# Shaping a minibinder for a NifU N-terminal domain

Our target is the NIF system FeS cluster assembly NifU N-terminal domain-containing protein from Pseudomonadota.

Target sequence: MDIKQLYKKTILEHNRNPLNYGASDNYTHKAEGINAICGDQVFIYITIVNKVIMQMSFDGESCAISTASSSIMTQFLTGKTIKQAQSLFNDFCLMMDKNSNIDSVESLGEVNALAGVKNFPARIKSATLCWHTMNAALLGEKTATTE

Starting binder: NEPPLSDVEWELYIDMTEFLKSLAEELHRRAEREGDPRAARAYALVNEALVEAKRLKHRGRHRRAYNVYVEAMRRLLERFGISDPVYDRVLAHQ

In silico complex, binder last:
Amino acid sequence: MDIKQLYKKTILEHNRNPLNYGASDNYTHKAEGINAICGDQVFIYITIVNKVIMQMSFDGESCAISTASSSIMTQFLTGKTIKQAQSLFNDFCLMMDKNSNIDSVESLGEVNALAGVKNFPARIKSATLCWHTMNAALLGEKTATTE
Amino acid sequence: NEPPLSDVEWELYIDMTEFLKSLAEELHRRAEREGDPRAARAYALVNEALVEAKRLKHRGRHRRAYNVYVEAMRRLLERFGISDPVYDRVLAHQ
């Protein structure tokens, strides 16, 4: 299965059955991400105990790509420490840089399925919105944008 | 109360999303930087569809969201002469 086919299948699966979907009533960190141009909105809720991400969930009204990225991200980062999540955020941004030749990063595991978004550069911000929102939440910031 | 999307229809929905978001960014730039009133009208059509489809998807109304995009594609072609191969695939599927 080539990377474009894997990307499309991944988007479909995570929209049909999104993981960790829904607002949390019991969180330690939260942020809202907004893409100002198309109006995508994501909320990231994080429960941190002893520097470990015990739970992460997402909600909001966003496109299929943003939804799938949020589903993958929240599942992948649950169980990581804050420092690990920040390192993985940096790795994800490196992979998503449209000018990089990097289509896979060993540390990103299943997140590498999102690399196919680089075939559609206009969609990179849709895939990265939730990751920027997650990072803002970890830093104690209330909002994030992809700009 | 609405039939779920088939795998083919999910692929078309995703491809229409990708086209419409890319088109919205281009039209927004043209409307803002070049003062193009035709681009502004096309942008309004695309943006309305993107907003409504996202709302419907959030509520689990996937069939309705799909139909919003199909109608937007039809109106883009009819009113602005704007189309994409994904719309040909949608018509062939119906």

Everything we say about binding, structures and outcomes alike, comes from computational prediction rather than measurement.

## 1. F19Y+H58N

We begin by altering the binder with F19Y+H58N, and its predicted grip on the target loosens. These replacements add a hydroxyl in the first helix and swap a ring for an amide in the second. Neither design settles into a trustworthy pose, so contacts cannot tell us why. The starting design remains the parent, our name for the best design so far.

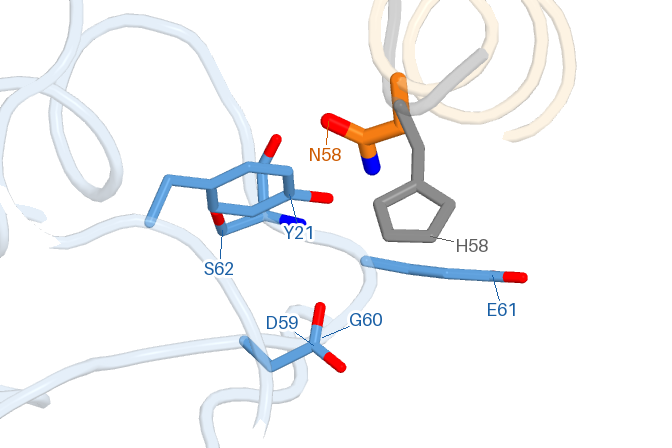
Binder H58N near target Y21, D59, G60 and E61, with the old side chain gray, the new one orange and target residues blue. These views use one predicted model apiece and draw its polar contacts as dashes; the description keeps to bonds found in a majority of the models.

## 2. E25R

With E25R, the modelled interaction suffers. We have reversed a charge on the binder's first helix, but its placement on the target is uncertain before and after, leaving the loss unexplained. We keep the parent.

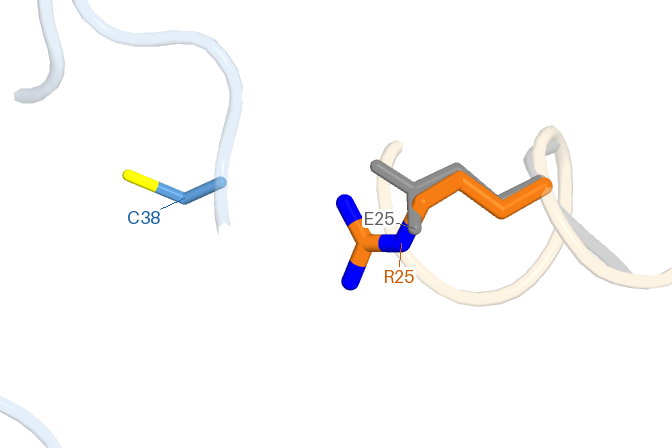
Binder E25R and target C38, with the old binder laid onto the new pose.

## 3. I14M

The I14M change is predicted to hurt binding. A branched hydrophobic side chain in the first helix becomes a more flexible one. Again we have no reliable pose to interpret, and the parent stays.

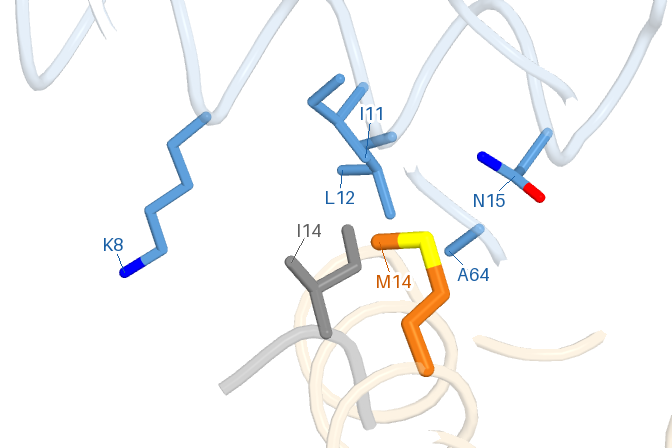
Binder I14M with target K8, I11, L12 and N15.

## 4. N47H

Now we make N47H, and the predicted grip tightens greatly. For the first time we have a credible pose, in which binder H47, on the second helix, hydrogen-bonds to the backbone of A36 in a target loop. Asparagine can form hydrogen bonds too, so perhaps histidine's reach and rigid ring suit this spot better. This candidate becomes the parent.

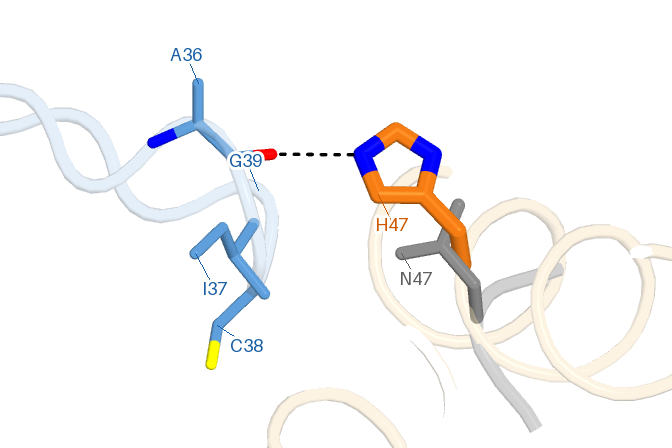
Binder N47H beside target A36, I37, C38 and G39.

## 5. E25Y

The predicted interaction suffers with E25Y. In the parent, binder E25 rests against target C38. Tyrosine instead hydrogen-bonds to target N35 and lies against I37 and K125, while binder L5 loses a backbone hydrogen bond to target R16.

So new contacts need not mean progress. Both arginine and tyrosine have fared worse here, which may reflect a preference for negative charge or less bulk. We keep E25.

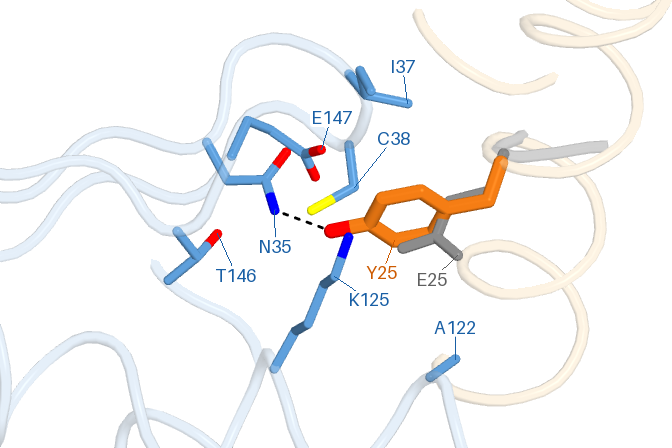
Binder E25Y among target N35, I37, C38 and K125.

## 6. S22Y+H47M

The S22Y+H47M change is predicted to hurt binding badly. Binder S22, in the first helix, only grazes target A122 and R123, and tyrosine finds no lasting partner. Methionine at binder position 47 touches target C38, but its side chain cannot supply the hydrogen bond to A36. Binder E25 and L50 also leave target C38, and binder K54 leaves target G39.

Losing the histidine is a plausible cause, though we cannot separate the replacements. We carry neither forward.

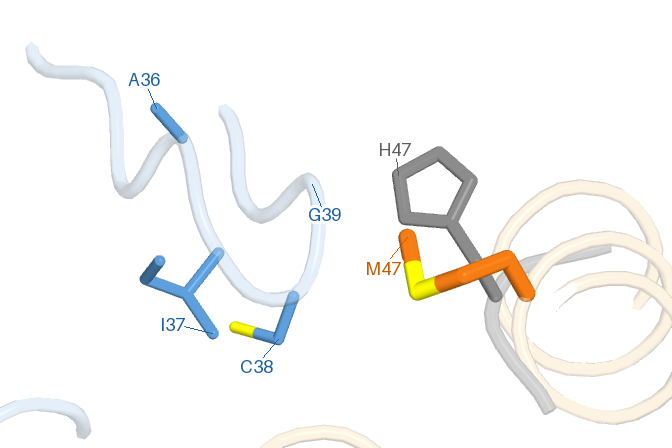
Binder H47M beside target A36, I37, C38 and G39.

## 7. H58K

We alter the binder by H58K, and its modelled grip loosens sharply. Binder H58 hydrogen-bonds to target D59, sits against G60 and E61, and makes a backbone hydrogen bond with target Y21. With lysine, there is no dependable pose at all.

You might expect a positive charge to suit those acidic neighbours. The result suggests that histidine's shape and bonding geometry matter more, and we retain it.

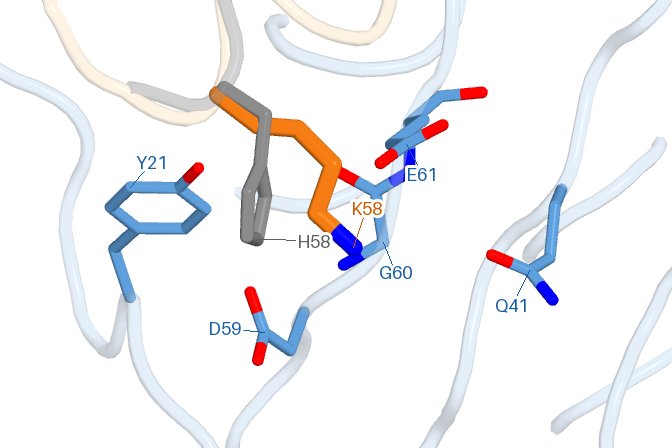
Binder H58K near target Y21, D59, G60 and E61, with the variant laid onto the earlier design's pose.

## 8. E11D+Y43H

With E11D+Y43H, the computed interaction suffers heavily. On the first helix, binder E11 just brushes target L12, whereas aspartate forms a salt bridge with target K8. On the second, binder Y43 leans on target I37 and hydrogen-bonds to its backbone, while the shorter histidine hardly reaches it. Binder E25 also loses touch with target C38.

Perhaps the new bridge cannot repay the lost hold on I37, but neither replacement is tested alone. The parent stands.

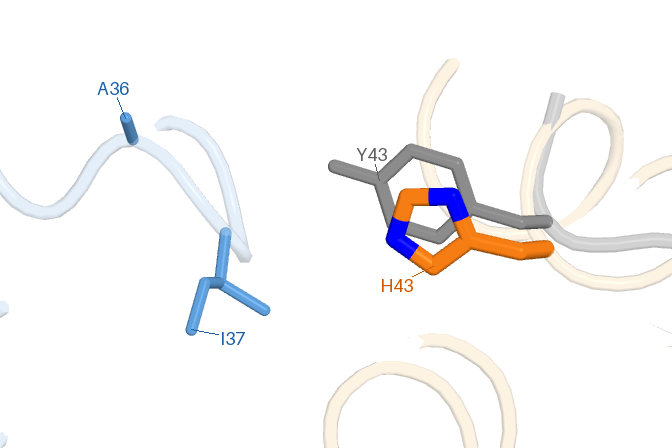
Binder Y43H with target A36 and I37.

## 9. S22D

The S22D change is predicted to help binding greatly. Where serine merely skims the target, aspartate nestles against target R123 and forms a salt bridge with it. A short acid facing an arginine is a natural match, and likely explains the gain.

Other contacts shift too. Binder T17 meets target A64, binder E18 trades target I65 for a salt bridge with K8, and binder E25 moves from target C38 to A122. Binder L5 gives up its bond to target R16. This is our new parent.

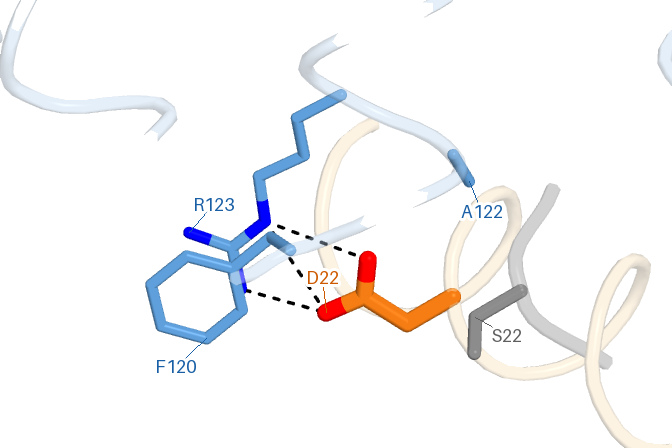
Binder S22D with target F120, A122 and R123.

## 10. E18F

Next comes E18F, which leaves the predicted grip about as it was. Binder E18, in the first helix, hydrogen-bonds to target Y7 and forms salt bridges with K8 and R123. Phenylalanine gives up those bonds but lies against the same residues, along with target I11 and I65. Meanwhile, binder K21 trades target C38 for I65, binder T17 leaves target C63, and binder K57 bonds to the backbone of target S62.

Hydrophobic contact apparently offsets the lost polar bonds. With no clear gain, we keep the parent.

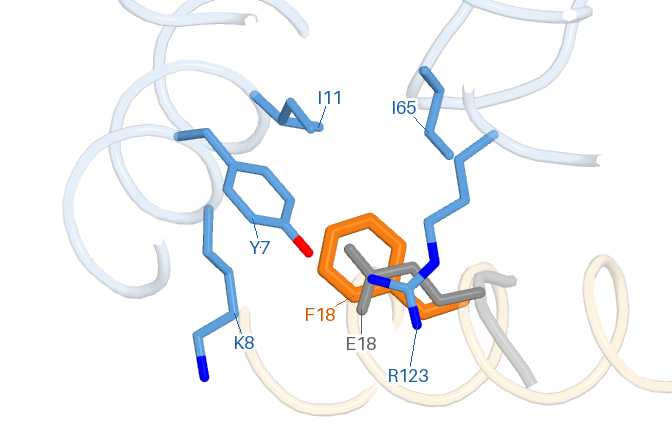
Binder E18F among target Y7, K8, I11, I65 and R123.

## 11. Y43E+H58Y

The predicted interaction suffers severely with Y43E+H58Y. We remove both the binder tyrosine that holds target I37 and the histidine that bonds to target D59, and the pose becomes unreliable. Either replacement could be responsible, although H58K has already shown how sensitive position 58 is. We discard both.

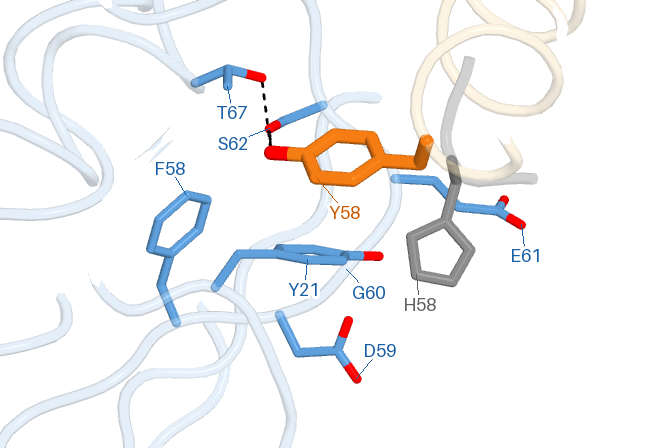
Binder H58Y near target Y21, D59, G60 and E61.

## 12. D7N

The D7N change is computed to hurt binding substantially. Binder D7, early in the first helix, forms a salt bridge with target R16. Asparagine, similar in size but neutral, manages only a hydrogen bond, and binder T17 loses target A64. Because the shape changes so little, we can infer that the charge matters. D7 stays.

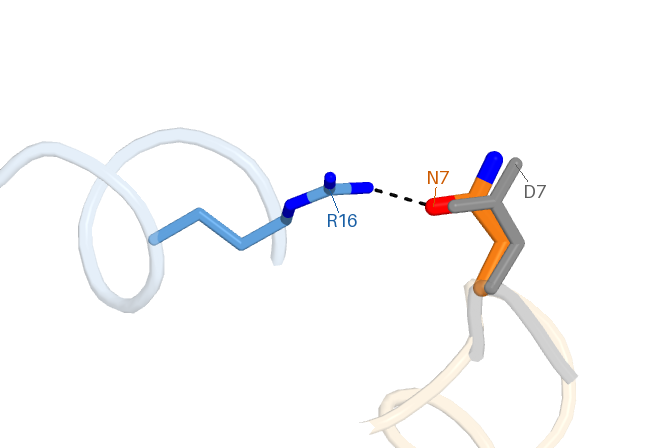
Binder D7N and target R16.

## 13. E18F+K54Y

We alter the binder by E18F+K54Y, and its predicted grip tightens. Binder F18 makes the same contacts we saw earlier. On the second helix, binder K54 hydrogen-bonds to the backbone of target C38 and lies across G39, D40, E61, S62 and C63. Tyrosine preserves all of this, with a hydrogen bond to D40 replacing a salt bridge. Elsewhere, binder E25 gains target K125, and binder T17 loses target C63.

Since E18F alone is neutral, the gain points to K54Y, by itself or in partnership with F18. A broad, rigid ring may cover these loops better than a flexible lysine. Both replacements enter the parent.

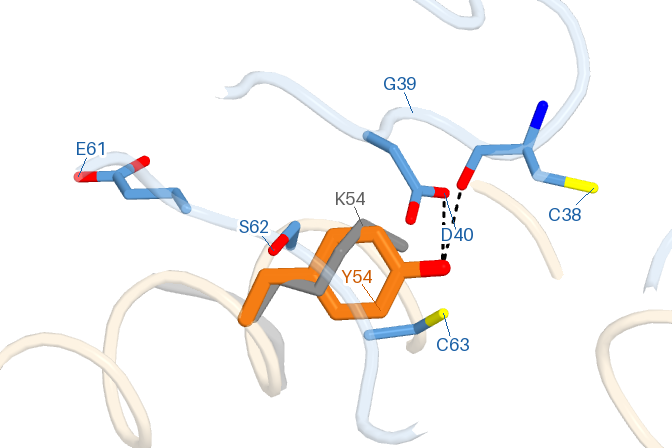
Binder K54Y among target C38, G39, D40, E61, S62 and C63.

## 14. K21Q

The modelled interaction is essentially unaffected by K21Q. Like lysine, glutamine at this first-helix position touches target C38 and C63 and hydrogen-bonds to S126. The salt bridge to target D40 disappears, as do binder Y54's hydrogen bond to D40 and binder H47's contact with target C38. Unlike the bridge at binder D7, this one seems dispensable. The parent keeps K21.

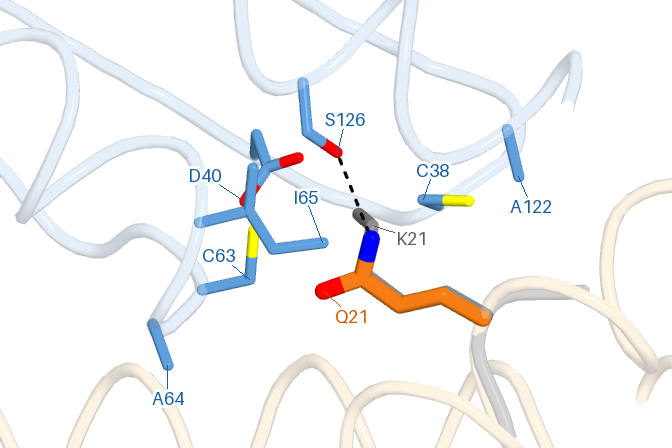
Binder K21Q with target C38, D40, C63 and S126.

## 15. R55K

The R55K change is predicted to be roughly neutral for binding. Either side chain extends from the binder's second helix to rest against target E61, so one long, positive residue seems as good as the other. We leave R55 in place.

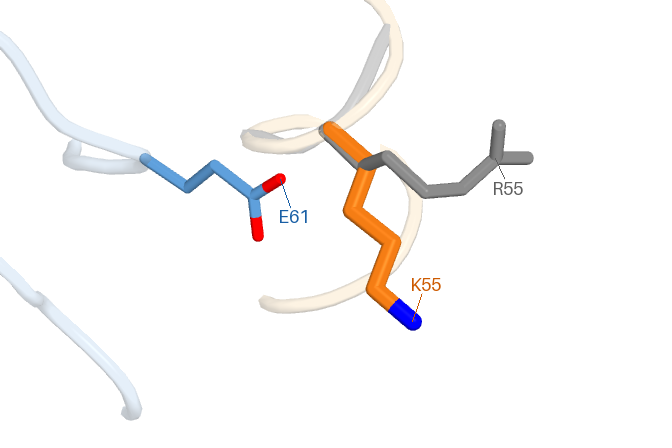
Binder R55K and target E61.

## What this target wants

Our best design is candidate 13, carrying E18F+S22D+N47H+K54Y. It is predicted to bind far better than the start, through a confidently modelled interface.

Final binder: NEPPLSDVEWELYIDMTFFLKDLAEELHRRAEREGDPRAARAYALVHEALVEAYRLKHRGRHRRAYNVYVEAMRRLLERFGISDPVYDRVLAHQ

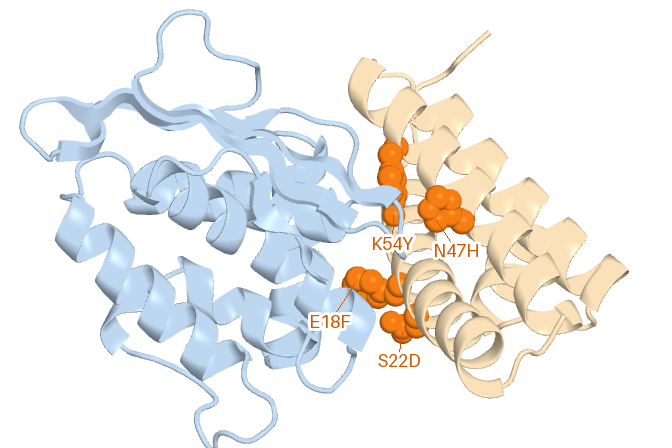
The final complex, with the target pale blue, the binder pale orange and side chains that differ from the start as orange spheres.

Along the binder's first helix, the predictions favor acids facing the target's positive charges, above all D7 against R16 and D22 against R123. In the final model, binder D15 and E25 also pair with target K8 and K125. Among these acids, binder W10, I14 and F18 cover the target helix around I11 and L12, though position 18 also accepts glutamate.

On the second helix, the predictions favor rings that can hydrogen-bond. Binder H47, Y43 and Y54 hold the backbone of target A36, I37 and C38, respectively, while binder H58 engages target D59. There is room for glutamine at binder position 21 and lysine at 55.

The predictions argue against neutralizing binder D7, putting arginine or tyrosine at 25, or replacing H58. More tentatively, since the evidence comes from paired replacements, they discourage giving up H47 or Y43.